Reshaping a minibinder for a bacterial PIN domain

The starting design is an 83-residue helical minibinder that lays its second and third helices against a bacterial PIN domain-containing protein. The structures and binding effects described here all come from computation, not measurement.

Target sequence: MVVTLDTNVVLAALLSQIGASHLILKLIIEEKLNIAISTPVVLEYEDVLKRSEITKKLNLFNNQVEDVVDLLVLLADKHSIYYRLRPNLLDENDNLFVECAFASNSRYLVTSNIKDYKRGELKNYPFMVITPGDFYYLWRCENE

Starting design: MDKKEKERFKKLIKRLSSLKIIRIDWFGISAFAKVGKKLYGSGNMSEEEEKLVKKVARRFLESILEDIAKNNDDDDDDKKKKK

Predicted complex (target, then binder):
Amino acid sequence: MVVTLDTNVVLAALLSQIGASHLILKLIIEEKLNIAISTPVVLEYEDVLKRSEITKKLNLFNNQVEDVVDLLVLLADKHSIYYRLRPNLLDENDNLFVECAFASNSRYLVTSNIKDYKRGELKNYPFMVITPGDFYYLWRCENE
Amino acid sequence: MDKKEKERFKKLIKRLSSLKIIRIDWFGISAFAKVGKKLYGSGNMSEEEEKLVKKVARRFLESILEDIAKNNDDDDDDKKKKK
């Protein structure tokens, strides 16, 4: 099963061991779940995780954050999606995670902030936008 | 990346993948991640070598997650500021 993770899920997974986001990251590390990654997703992960308040909480330098993200990319299967950067002045709210989930054939887009995706056409997505808690519950029902 | 560097990296991932426990400082993690990233995009790795790279990357991530958790759990009495 392939999933796309919003940055807020990756961040929560790194900051705490007692949440669904961390458990989802453990499933990816254990190869029980496949993460979809694209070039725009990598850049977004690095941009958010390198913020000074985040690096202080993680006790990591910027180059160590880059190493963590690079290790995640190495864990992602060959489903890293090549996106050509489009030469247009699109809104910054263009959803790079939605594009990643489409191109990777992800079954789920996992986010703590479903409201960010409700403005789009949720019914028209071939994948489900879901919280980490609800995703982990469903995963356990199917695999336990 | 030249031919000698590729061969050294392939030998390194074979050695690291055979260890039961990987406890490597950030210098080793950074070197592995940088070379692995270059080779992963180059298409010059066999399917077996890709599996070894993923195995090593998994073990490094597990170690990093444990370090972050220890810092959060031990923040009040034994925090190491040298990390």

Residues belong to the binder unless marked as the target's. On helix 2, W26 rests against target L60, Q64 and D67, F32 covers target L71 and L74, and K37 forms a salt bridge with target D70. On helix 3, L61 nestles among target I29, L71, L72 and L75, while L65 meets target L14, H22 and L25. This is the first working design, and each candidate is made from and compared with the working design of the moment.

What is the expected effect of I29F/L65W on binding?

Result: It is expected to fall sharply, and the candidate is dropped. Binder I29 only grazes target D67 and L71, whereas L65 fits against target L14, H22 and L25. With both enlarged, no reliable bound arrangement emerges, possibly because the rings lack room.

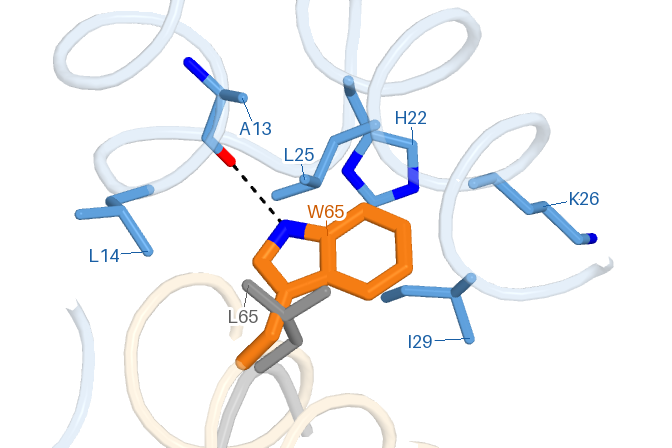
L65W near target L14, H22 and L25, with the old side chain gray, the new one orange and target residues blue. Here and below, any dashes link polar atoms that lie close in one sampled model; a bond that most other predictions lack is treated as absent in the text.

What does G28I/K83Q do to affinity?

Result: It raises predicted affinity, and both changes enter the working design. Neither position touches the target consistently, before or after. K54 gains a hydrogen bond to the backbone of target L75, but the contacts do not explain how these changes help.

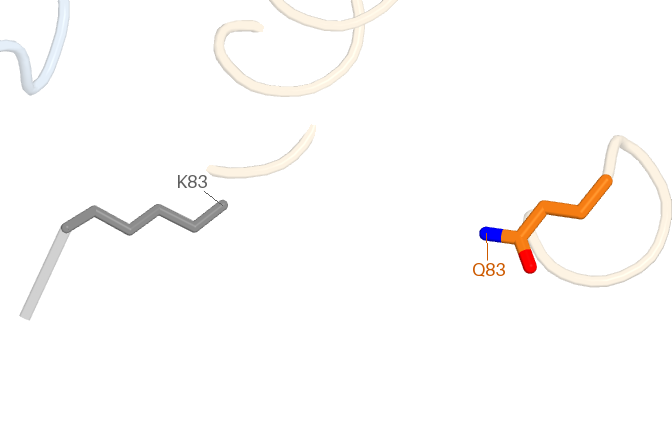
K83Q, with the old binder overlaid on the new pose and no target residue close enough to draw.

True or false: F32N/E50W would cost the binder some binding.

Result: True, much of the predicted binding is lost, and the pair is rejected. F32 covers target L71 and L74, and E50 brushes target K78; the candidate has no dependable pose. Small, polar asparagine is probably a poor cover for two leucines, though the tryptophan may share the blame.

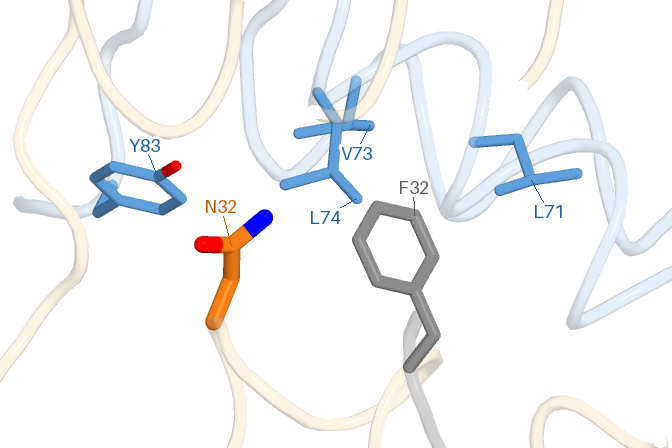
F32N, overlaid on the earlier pose, near target L71 and L74.

Does L61I/I64W weaken the interaction?

Result: Yes, the modelled interaction weakens, so the working design stays. I61 keeps the leucine's partners, and W64 reaches beyond target V68 to target L14, L58 and L60. However, A57 and F60 lose their packing, and K54 its hydrogen bond to target A76. The larger ring may win contacts at its neighbours' expense.

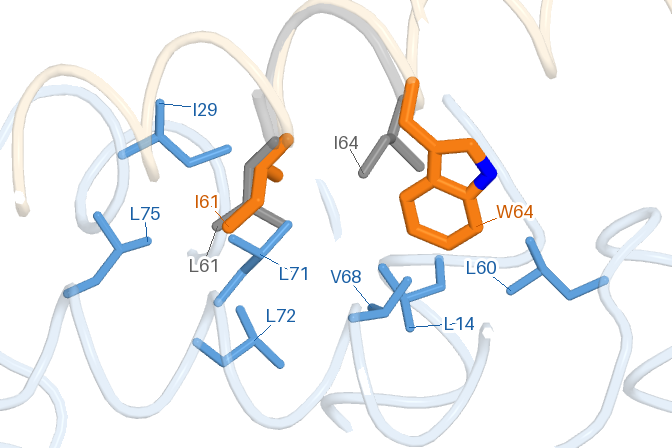
L61I/I64W among target L14, I29, L60, V68, L71, L72 and L75.

How is R58V/L65A expected to affect binding?

Result: It should diminish greatly, and neither change is kept. R58 lies against target I29 and L65 against target L25. Once both are shortened, no convincing complex forms, perhaps because those nonpolar surfaces are left uncovered.

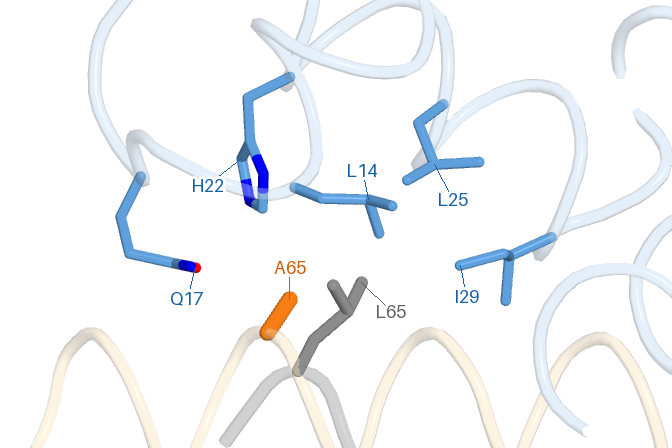
L65A, overlaid on the earlier pose, near target L14, H22, L25 and I29.

What happens to affinity with G41V/K54R?

Result: Predicted affinity rises, and this becomes the working design. Where glycine made no lasting contact, V41 packs against target I81 and hydrogen-bonds through its backbone to target Y82. R54 trades lysine's hydrogen bonds to the target backbone for a salt bridge with target E31 and packing against target L75. Y40 also reaches target V73. Either change could supply the gain.

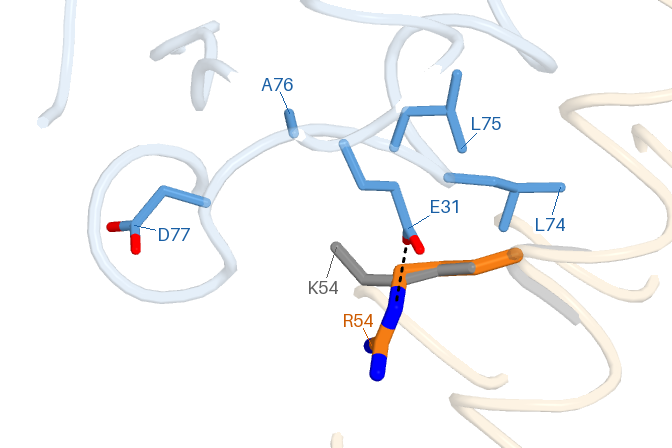
K54R beside target E31, L75 and A76.

True or false: S18A/K20P/K55D/N72I would sacrifice binding.

Result: False; predicted binding stays about level, and the working design stands. The first three positions make no steady target contact in either form. I72 turns a glancing touch on target L15 into packing, and K37 reaches target V73, but V41 loses its hydrogen bond. These small shifts may cancel.

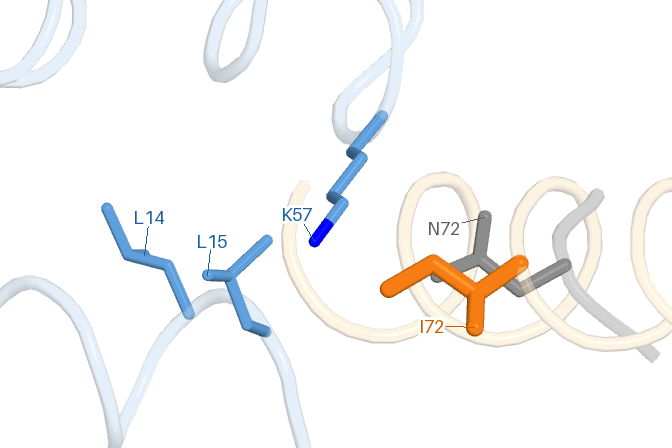
N72I near target L14, L15 and K57.

Does K34Y/K37R/Y40E/R54E loosen the interaction?

Result: Yes, severely in the prediction, so the set is discarded. R37 preserves the salt bridge to target D70, while Y34 loses lysine's faint contacts. E40 gives up tyrosine's packing against target V73, L74, K78 and I81 and its hydrogen bond to target A76. E54 puts a negative charge beside target E31, turning attraction into likely repulsion. The two glutamates are plausible culprits.

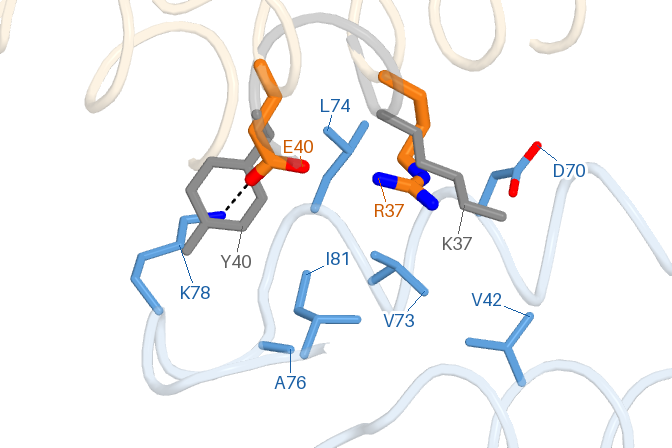
Y40E and K37R near target D70, V73, L74, K78 and I81.

What effect on binding is expected from A33D/K37L/Y40W/N72F?

Result: A steep decline is expected, and none is retained. F72 packs against target L15 and K57, but positions 33, 37 and 40 all lose touch with the target. The binder shifts toward target T39, V42 and L43, and W26 leaves its partners. Placing a charge by target L71 and removing the salt bridge to target D70 may both unseat helix 2.

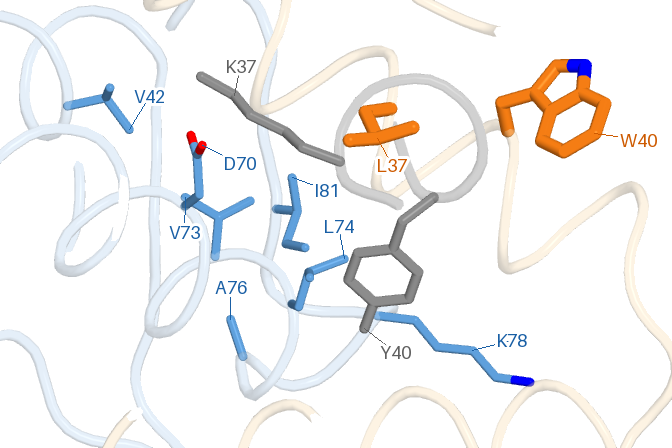
Y40W and K37L with target D70, V73, L74, K78 and I81.

What does F32Y/F60V/I64S/L65P do to affinity?

Result: It lowers predicted affinity drastically and is set aside. The original residues cover target L71, L74, V68 and L25; their replacements yield no trustworthy pose. Valine and serine offer less nonpolar surface and proline tends to break helices, but the effects cannot be separated.

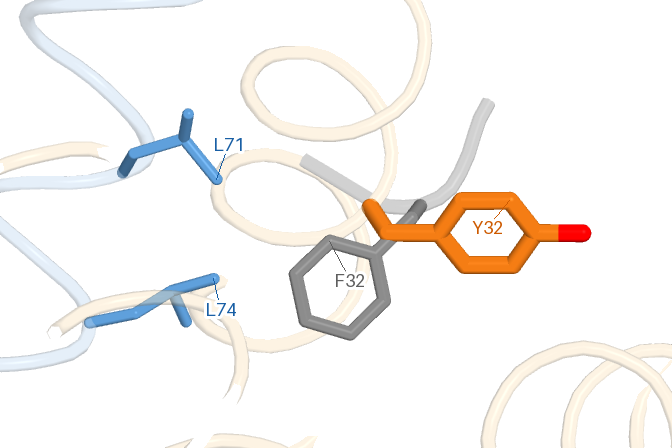
F32Y, overlaid on the earlier pose, beside target L71 and L74.

True or false: A33E/L65R would give up some binding.

Result: True, the computed loss is large, and the working design is unchanged. A33 and L65 touch target L71 and L25 respectively, and with both charged, no credible complex appears. Burying charges against leucines is a likely cause.

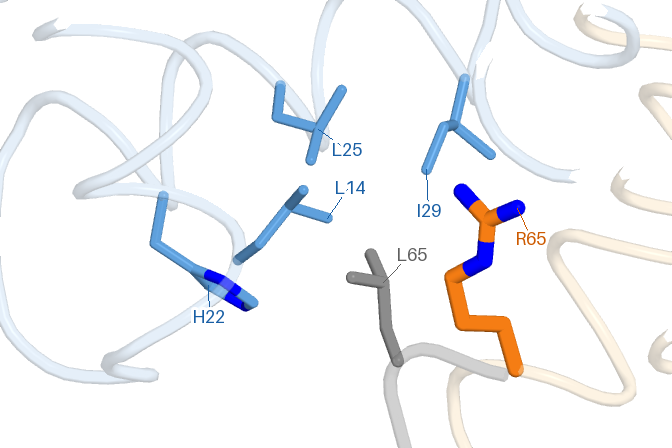
L65R, overlaid on the earlier pose, near target L14, H22, L25 and I29.

Does Y40K/N71M weaken the interaction?

Result: No, the predicted interaction is essentially unaffected, and the pair is not adopted. K40 keeps tyrosine's packing against target L74 and I81 and hydrogen-bonds to the backbone of target V73, L74 and A76, so a ring seems optional here. M71 firms up a light contact with target N59, while E50 loses its salt bridge to target K78.

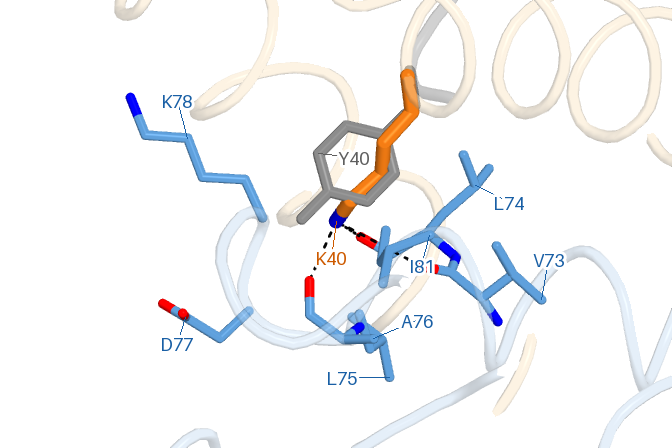
Y40K near target V73, L74, A76 and I81.

What is the expected effect of S42L/V53R?

Result: Binding is expected to drop steeply, so both changes are left behind. L42 loses serine's slight contact with target Y82. R53 still packs against target L74 and adds a hydrogen bond to its backbone, while R54 leaves target L75. These modest differences do not explain so large a loss.

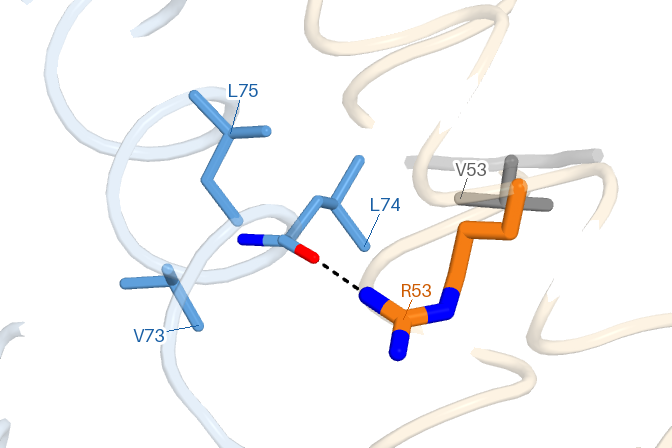
V53R beside target V73, L74 and L75.

How does E47D/F60Y/D67Y/D75G alter affinity?

Result: It raises predicted affinity, and all four changes join the working design. Where aspartate made no steady contact, Y67 packs against target N59 and L60 and hydrogen-bonds to the side chain and backbone of target N59. Y60 stays on target L71, D47 skims target K78, and position 75 remains out of contact. Y67 is the likeliest contributor, though it is not tested alone.

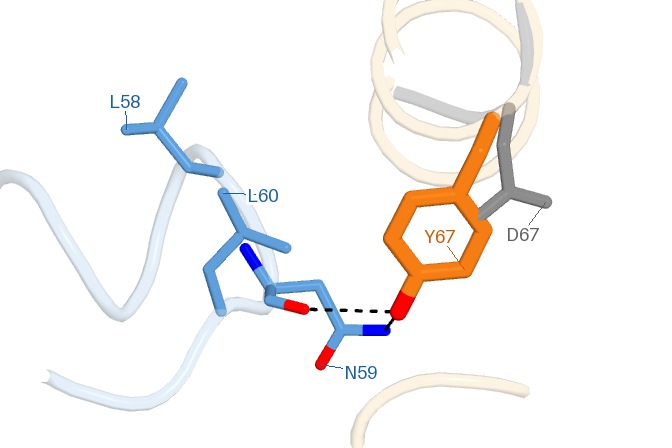
D67Y beside target L58, N59 and L60.

True or false: E50L/I64L would cost binding.

Result: False; predicted binding is about the same, and the working design is kept as it is. L50 forfeits the salt bridge to target K78, and L64 touches target V68 more lightly than isoleucine does. R58 gains a salt bridge to target E31, which may compensate.

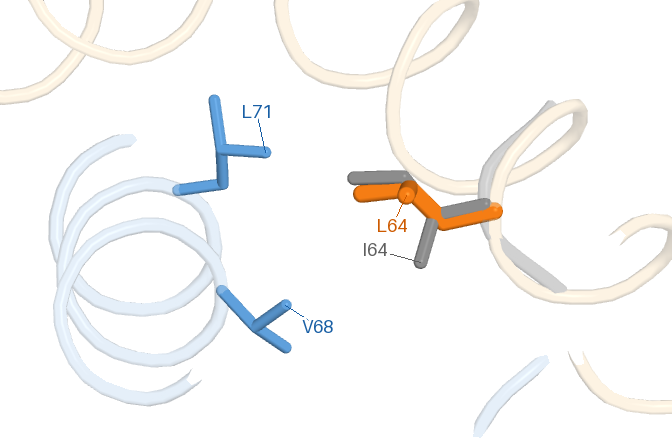
I64L near target V68 and L71.

Does S30H/A33F weaken the interaction?

Result: Yes, the modelled interaction is far weaker, and the candidate is rejected. H30 keeps the hydrogen bond to target D67, and F33 extends from target L71 to target L74. Yet F32 loses target L71, and W26 loses target L60 and D67, suggesting that the added bulk displaces established packing.

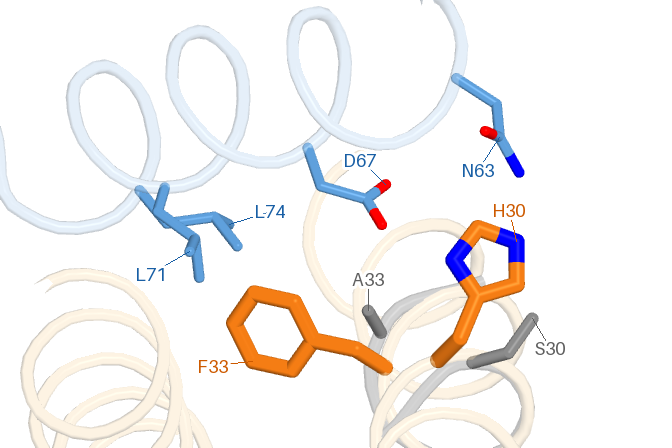
A33F and S30H near target D67, L71 and L74, with the old binder overlaid on the new pose.

The best design overall carries G28I/G41V/E47D/K54R/F60Y/D67Y/D75G/K83Q. It is predicted to bind far better than the starting design, with a confidently modelled interface.

Final design: MDKKEKERFKKLIKRLSSLKIIRIDWFIISAFAKVGKKLYVSGNMSDEEEKLVRKVARRYLESILEYIAKNNDDGDDDKKKKQ

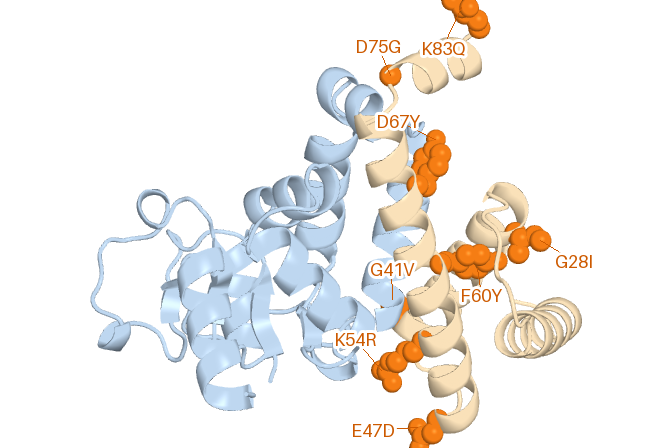
The final complex, with the target pale blue, the binder pale orange and side chains that differ from the start as orange spheres.

For this target, the predictions favor closely fitting cover of the nonpolar surface formed by its L25, I29, V68, L71, L74 and L75. That means phenylalanine at binder position 32, alanine at 33, a ring at 60, and aliphatic side chains at 53, 61, 64 and 65. Around the rim they favor W26, a positive charge at 37 facing target D70, arginine at 54 near target E31, valine at 41 against target I81, tyrosine or lysine at 40, and tyrosine at 67 by target N59.

They disfavor charge or bulk at 33, acids at 40 and 54, and replacing L65, since every candidate that does so loses a reliable pose. Because the changes always come in groups, these preferences are inferences, and extra contacts seem to be of little use when they displace existing packing.